Sequence changes in a nanobody against a DUF2147 protein

The target is a DUF2147 domain-containing protein from Saprospiraceae.

Target sequence: MKYRISLFILLGIFVQSGFSQNAIGIWKNLDDSDGKEKSHIEIYEHNGKLRGKVIKLLPSATITKCDQCTGDKKGKSLVGMDILWDMVKVGNKWENGEILDPKSGKIYSCKIELDGKDKLKVRGFMGVSILGRTQTWYKVK

Starting nanobody, numbered sequentially rather than by an antibody scheme: DVQLQASGGGSVQAGGSLRLSCVASQNINNLQAMGWYRQVPGSQRERVALIYEDKTFYAGSVEGRFTISRDNAKNSIYLQMNNLKPEDSAVYYCRAYKGGAYWGQGTQVTVSS

Computed backbone of the complex, before any changes:
């Protein structure tokens, strides 16, 4: 009788543990051209939407500033820069946001989807003249 | 499992200072990152500060006024809040990352004009 009560108390903890299907966390960004780790990105909440900030550049990164950016990001350091913003949760995906390519300074529409426990599919796309491109970001362990 | 315990909140007049503390249940060297969030009633939580390795990151609204730091020996992080403004009034939460995200209990900061 008394051991059954103890079992019921433990059920609530199990569902919400640390490998949830949430995009919030710290992720590795890889270079499409050579597969080397370029940066670490913190994905975090801001006003109910997701943003992504570059929090580390690795030695293989080819740029450290956004010289091709426009506006308030022009010439700014990549470390500390938000490159992903306004991602709205739709089920287990995030949509309707944008991603900045710091090398070109171009901003793309963005969709994000979890791929298992430790991968994030990050899709950048533009209108008719651009093929969609999907990157895989890996959870920093 | 990471258990986090935040403290140090209180009431202060505008221009004043407060120091928040957050103690972790495990060695913070085993955590990926730690930080502070805040929540104004009726709003979503806002990331205030992050410490990642030896680097710190701040929301624009607090940069130059707030300082995050860590003390590995005490398994703690701190938020030194200087030149406080009424708009800094919120419940402050500490956060840790270890594969996923974990929250501490909040501590109330109230800044009167």
């Amino acid at each position: 009788m008394k051991y059954r009560i103890s079992l019921f108390i433990l059920l609530g903890i199990f569902v919400q543990s640390g490998f949830s299907q949430n995009a919030i966390g710290i992720w590795k960004n890889l270079d499409d051209s050579d597969g080397k780790e370029k940066s670490h990105i913190e994905i975090y909440e801001h006003n109910g939407k997701l943003r992504g900030k570059v929090i580390k550049l690795l030695p293989s990164a080819t740029i450290t500033k956004c010289d091709q950016c426009t506006g308030d990001k022009k010439g700014k350091s990549l470390v500390g820069m938000d490159i992903l913003w306004d991602m709205v949760k739709v089920g287990n995906k995030w949509e309707n946001g944008e991603i900045l390519d710091p090398k070109s300074g171009k901003i793309y529409s963005c969709k994000i989807e979890l791929d298992g426990k430790d991968k994030l599919k990050v899709r950048g796309f533009m209108g008719v003249s651009i093929l969609g491109r999907t990157q895989t970001w890996y959870k920093v362990k | 499992d990471v258990q986090l315990q935040a403290s140090g909140g209180g009431s202060v007049q505008a221009g004043g200072s407060l120091r928040l503390s957050c103690v972790a249940s495990q060695n913070i060297n085993n955590l990926q990152a730690m930080g502070w969030y805040r929540q104004v009633p009726g709003s979503q939580r806002e990331r205030v500060a992050l410490i990642y390795e030896d680097k710190t990151f701040y929301a624009g609204s607090v940069e130059g006024r707030f300082t995050i730091s860590r003390d590995n020996a005490k398994n703690s992080i701190y938020l030194q809040m200087n030149n406080l403004k009424p708009e800094d009034s919120a419940v402050y939460y500490c956060r840790a990352y270890k594969g996923g995200a974990y929250w501490g209990q909040g501590t109330q900061v109230t800044v009167s004009s």

All structures and binding outcomes here are computational estimates, and none has been measured.

The first variant carries Q32D in CDR1, and predicted affinity falls sharply. In the starting design, the nanobody's Gln32 hydrogen bonds to the backbone of target Val140. Aspartate is shorter, charged and unable to donate a hydrogen bond, so it may suit this spot beside a valine poorly. The variant has no reliable modelled placement to confirm that, and the start remains the running best.

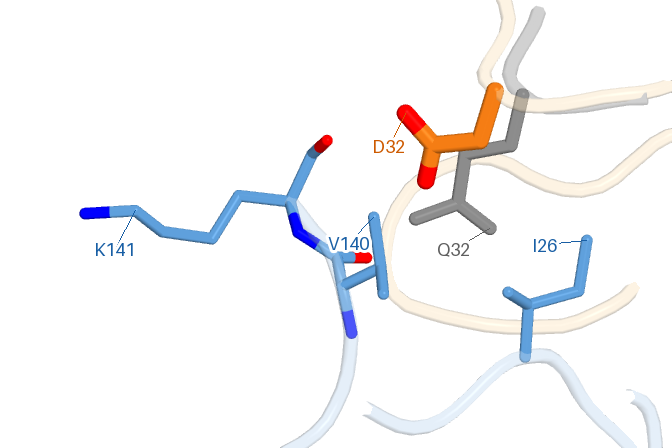
Q32D beside target Ile26, Val140 and Lys141, with the old side chain in gray, the new one in orange and target residues in blue. Only one of the repeated predictions is pictured each time, with dashes for its possible hydrogen bonds; only those that persist from model to model count as bonds in the text.

Y52N, in CDR2, is predicted to be severely damaging. The nanobody's Tyr52 rests against target Ile26, Ile55 and Lys56 and hydrogen bonds to His40, all on strands. Asparagine keeps a polar group but has neither the ring's broad surface nor its reach. The complex becomes too uncertain to read, though losing that surface and reach is a plausible cause.

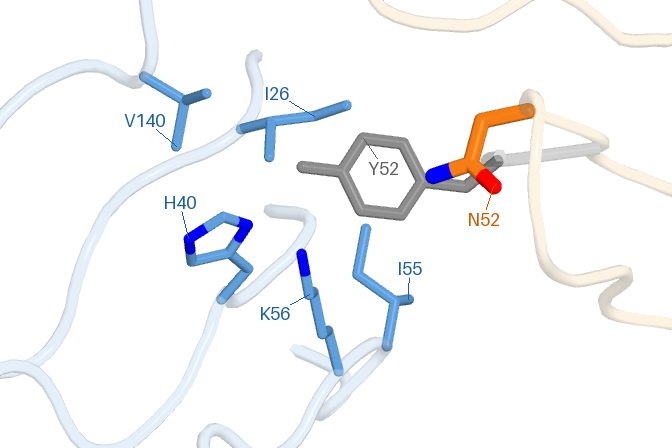
Y52N laid onto the earlier pose, with target Ile26, His40, Ile55, Lys56 and Val140.

With E53Y, also in CDR2, predicted affinity drops a long way. The nanobody's Glu53 lies along target Lys56 and forms a salt bridge with it. Tyrosine could in principle lie against the lysine's hydrocarbon chain, but it offers no negative charge to the tip. No dependable pose emerges, so the missing charge is an inferred explanation.

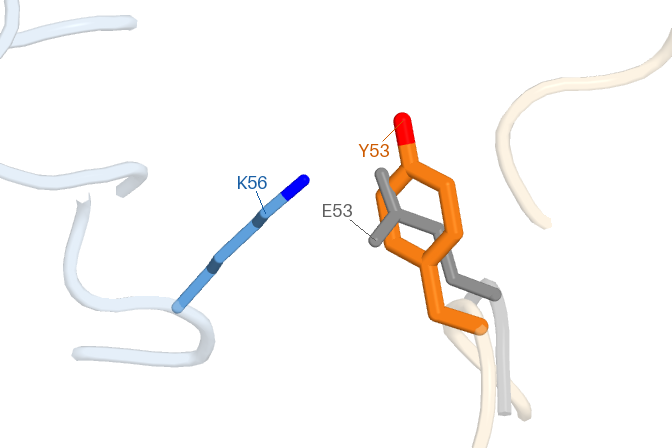
E53Y shown with target Lys56.

In CDR3, G99T is predicted to do major damage. The nanobody's Gly99 uses its backbone to hydrogen bond to target Lys139. Threonine adds a branched side chain and prefers different backbone angles, which may disturb the loop's approach, but the variant's position on the target is unresolved. Gly99 stays.

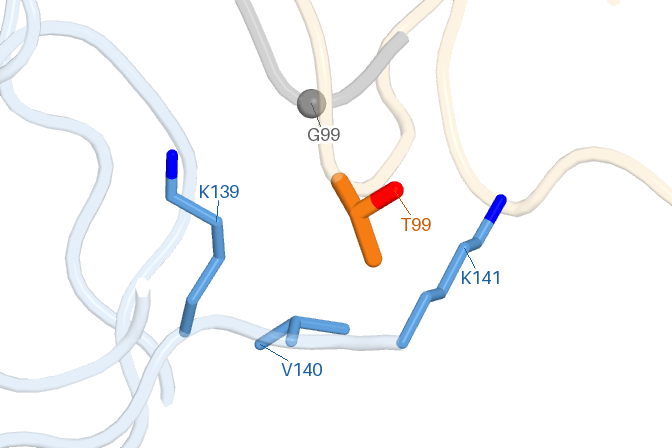
G99T near target Lys139, Val140 and Lys141.

Y52W lowers predicted affinity. Tryptophan retains an aromatic surface of the kind Tyr52 presents to target Ile26, Ile55 and Lys56, but it is bulkier and lacks the hydroxyl that could pair with His40. With no trustworthy pose, shape and hydrogen bonding cannot be separated. An aromatic ring alone appears to be insufficient.

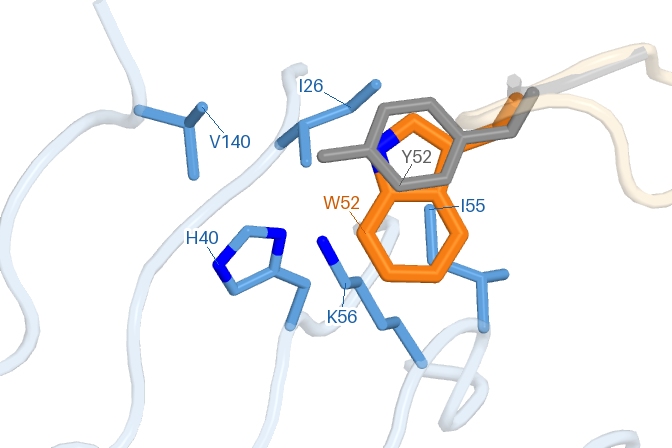
Y52W laid onto the earlier pose, with target Ile26, His40, Ile55, Lys56 and Val140.

K55I, in CDR2, is predicted to be tolerated, with essentially no change in affinity. The nanobody's Lys55 only grazes target Ile55 and Val79, and the new isoleucine only grazes Ile55. Elsewhere, the nanobody's Gln32 settles against target Val140. A hydrophobic side chain probably gains little when it sits too far out to be buried, and the change is not kept.

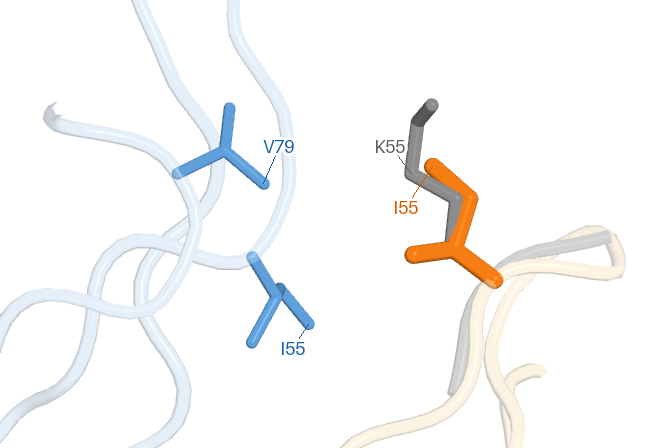
The nanobody's K55I change beside target Ile55 and Val79.

Predicted affinity falls with Y97L in CDR3. The nanobody's Tyr97 lies over target Gly25 and hydrogen bonds to Glu42. A glycine leaves a strand's backbone exposed, which suits a flat ring, whereas leucine is branched, shorter and has no hydroxyl. That is a reasonable interpretation, although the leucine variant cannot be placed with confidence.

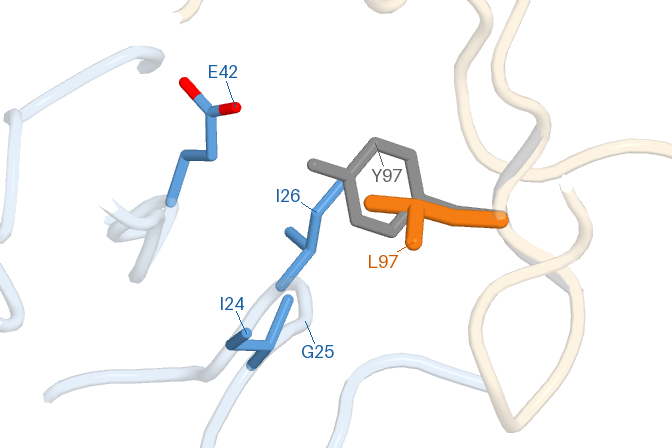
Y97L laid onto the earlier pose, with target Ile24, Gly25, Ile26 and Glu42.

N30S, in CDR1, is predicted to be damaging. Neither asparagine nor serine makes a lasting contact with the target from this position, so the contacts do not explain the result. The starting design is still the running best.

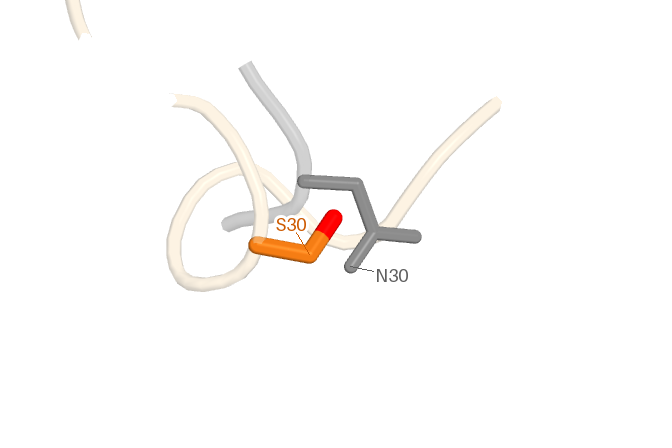
N30S, with no target residue close enough to be drawn.

With G100D in CDR3, predicted affinity rises greatly. The nanobody's Gly100 has no consistent contact with the target, while Asp100 forms a salt bridge with target Lys139. The likely benefit is that an unused position now supplies a negative charge within reach of a positive one, without giving up a side-chain contact. This variant becomes the running best, and Asp100 is carried forward.

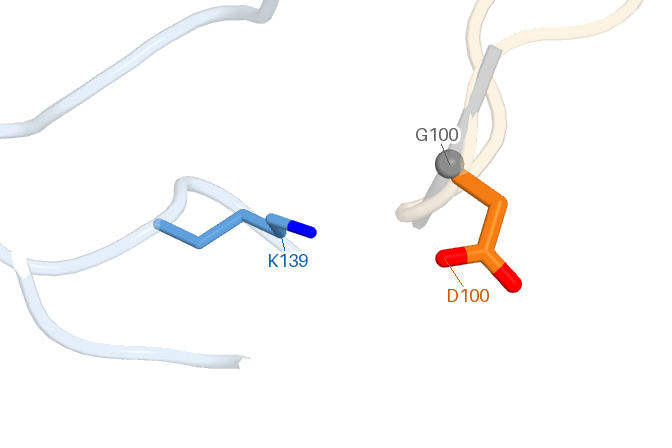
G100D and target Lys139, with the old binder laid onto the new pose.

On that background, Y52F is predicted to be highly damaging. Phenylalanine preserves the nanobody's contacts with target Ile26, Ile55 and Lys56, but the hydrogen bond to His40 disappears. Because the two side chains differ only by a hydroxyl, this is good evidence that the bond matters. Together with the asparagine and tryptophan results, it suggests that the site needs both the ring and a precisely placed polar tip.

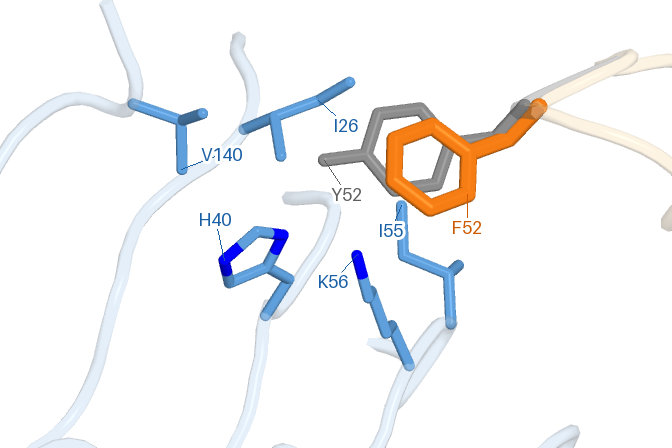
Y52F among target Ile26, His40, Ile55, Lys56 and Val140.

G99P is predicted to be advantageous. In the running best, the nanobody's Gly99 merely brushes target Lys139 and Val140, whereas Pro99 sits firmly against Lys139. Contact with target Ile26 also passes from the nanobody's Tyr97 to its Gln32. Proline may help by adding a compact nonpolar surface and stiffening the loop. Threonine lacks that ring, but it was also tried before Asp100 was present, so the two are not directly comparable. The running best now carries Pro99 and Asp100.

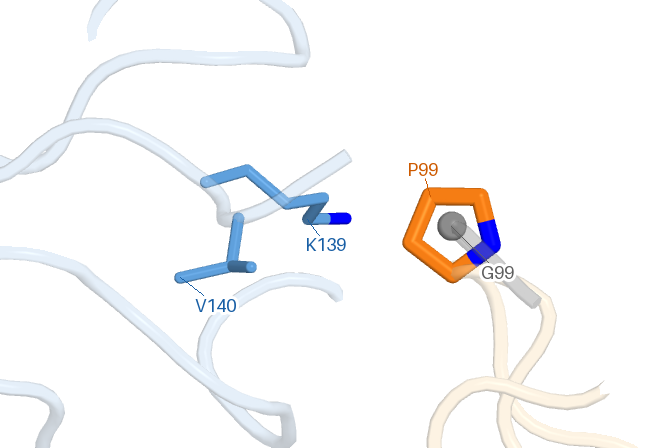
G99P beside target Lys139 and Val140.

L50Q, in CDR2, brings a steep fall in predicted affinity. The nanobody's Leu50 nestles against target Glu42 and Ile55. Glutamine might seem a reasonable partner for a glutamate, but the variant yields no convincing pose. Leucine probably serves as a nonpolar filler against the isoleucine and the glutamate's hydrocarbon stem, where an amide would be costly to bury.

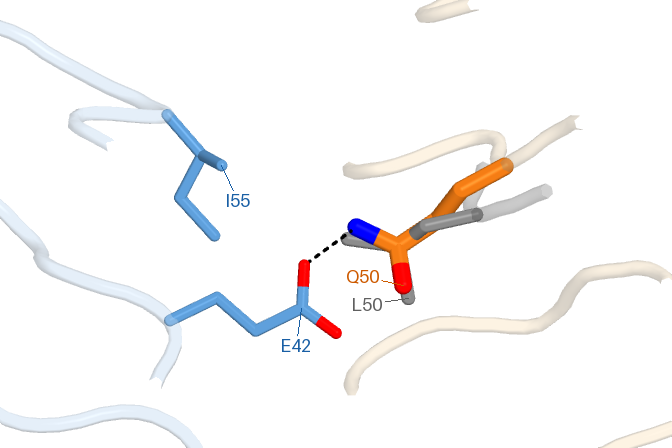
L50Q with target Glu42 and Ile55.

L50G is predicted to be very damaging as well. Without a side chain, the nanobody's position 50 loses its hold on target Glu42 and Ile55. Its Tyr97 regains a hydrogen bond to Glu42, while its Gln32 comes away from target Ile26. The recovered bond apparently cannot make up for the lost packing. Both changes at position 50 point to a need for hydrophobic bulk, and Leu50 stays.

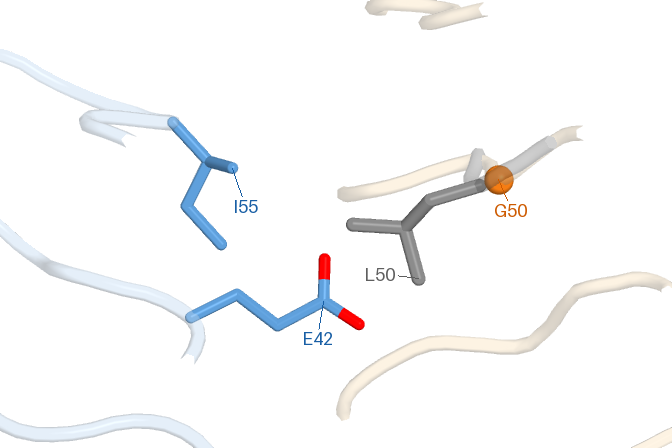
L50G with target Glu42 and Ile55.

Predicted affinity declines sharply with E53N. The nanobody's Glu53 provides both close contact and a salt bridge to target Lys56, while the shorter, neutral asparagine scarcely reaches it. Since a large neutral residue and a small one both fare badly here, the negative charge is the likeliest requirement, perhaps along with glutamate's length.

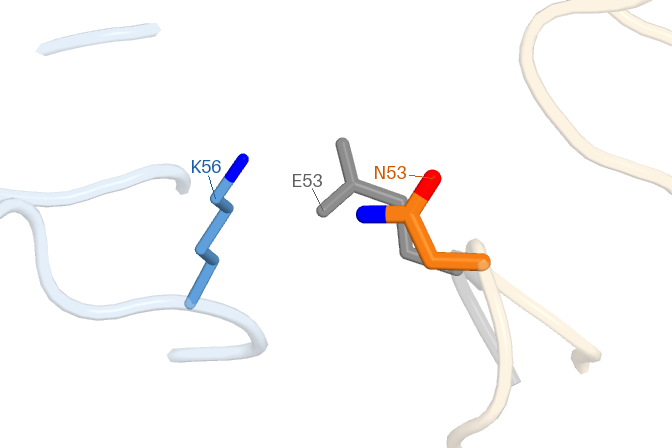
E53N shown with target Lys56.

Q32L raises predicted affinity. In the running best, the nanobody's Gln32 lies against target Ile26 and Val140 and hydrogen bonds to the Val140 backbone. Leucine gives up the bond but stays against both residues, and the nanobody's Pro99 gains contact with target Lys141. Matching these hydrophobic neighbors seems to be worth more than the hydrogen bond, which also fits the poor showing of aspartate. Leu32 joins Pro99 and Asp100 in the running best.

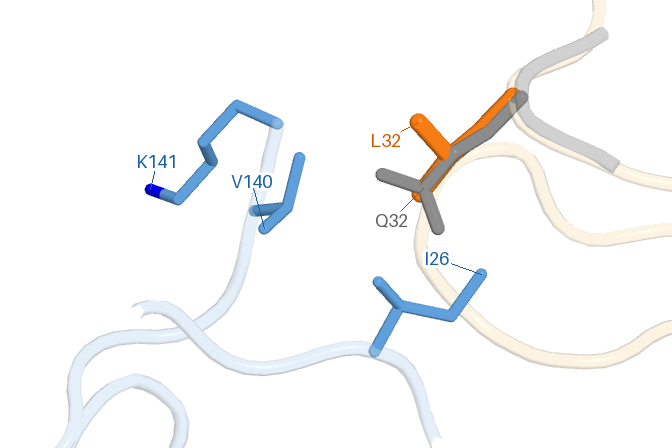
Q32L beside target Ile26, Val140 and Lys141.

A101V, in CDR3, leaves predicted affinity about where it was. The nanobody's Ala101 has no stable target contact, while valine reaches Ile24 in a target loop, and the nanobody's Tyr97 returns to target Ile26. These added contacts look favorable but bring no clear gain, for reasons the contacts do not reveal. Ala101 is retained.

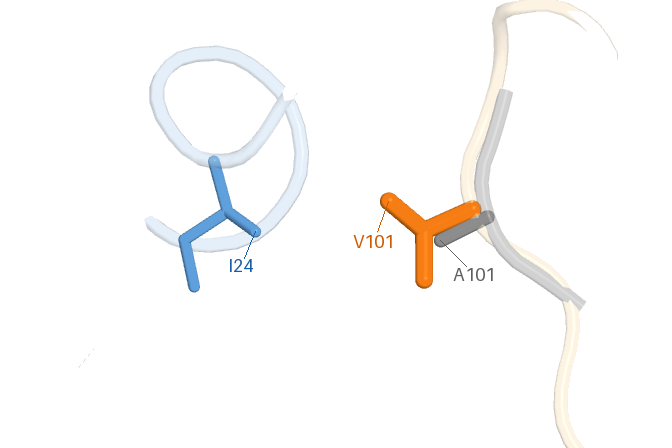
A101V next to target Ile24.

Y97R is predicted to be strongly damaging. In the running best, the nanobody's Tyr97 still covers target Gly25, though without its original hydrogen bond to Glu42. Arginine replaces the ring with a flexible, positively charged side chain near target Lys139, and the modelled docking becomes unreliable. Repulsion may contribute, but the loss of the aromatic ring is what this change shares with Y97L.

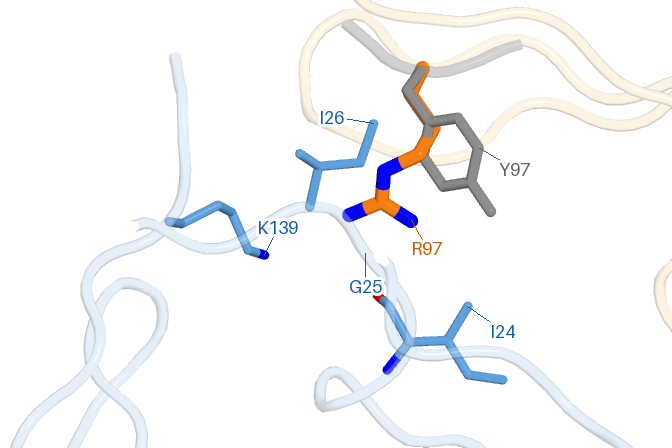
Y97R laid onto the earlier pose, with target Ile24, Gly25, Ile26 and Lys139.

The best design overall carries Q32L, G99P and G100D. Its predicted affinity is far above that of the start, and its interface is modelled with confidence.

Final sequence: DVQLQASGGGSVQAGGSLRLSCVASQNINNLLAMGWYRQVPGSQRERVALIYEDKTFYAGSVEGRFTISRDNAKNSIYLQMNNLKPEDSAVYYCRAYKPDAYWGQGTQVTVSS

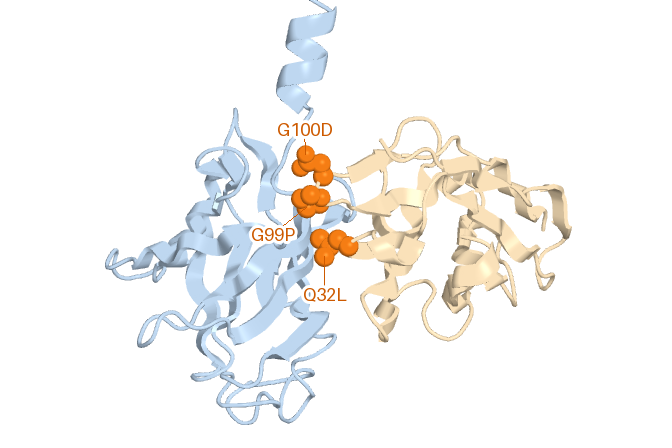
The whole final complex, with the target in pale blue, the nanobody in pale orange and the side chains that differ from the start as orange spheres.

Against this target, the predictions favor a CDR2 closely matched to the exposed strands. The nanobody needs a hydrophobic side chain such as leucine at 50 against target Glu42 and Ile55, tyrosine at 52 to cover Ile26, Ile55 and Lys56 while bonding to His40, and glutamate at 53 for Lys56. Toward the target's C-terminal end, they favor leucine at 32 against Ile26 and Val140, proline at 99 against Lys139 and Lys141, and aspartate at 100 paired with Lys139. Tyrosine at 97 is the preferred cover for target Gly25.

Other contacts in the final model are untested by any variant. The nanobody's Phe57 lies against target Lys53, Ile55, Val79 and Gly80, and its Gln44 meets Gly48. Its Arg47 forms a salt bridge with target Glu42 and rests on Tyr44, despite being near the like-charged Lys53. Its Tyr37 and Arg95 engage target Glu45 through a hydrogen bond and a salt bridge, respectively.

The predictions argue against losing the hydroxyl at nanobody position 52, the charge at 53, the hydrophobic bulk at 50 or the ring at 97. They also disfavor aspartate at 32 and, at least in the starting design, threonine at 99 and serine at 30. Extra hydrophobic surface at 55 or 101 offers no clear predicted benefit, while the largest computed gain comes from giving a target lysine an acidic partner.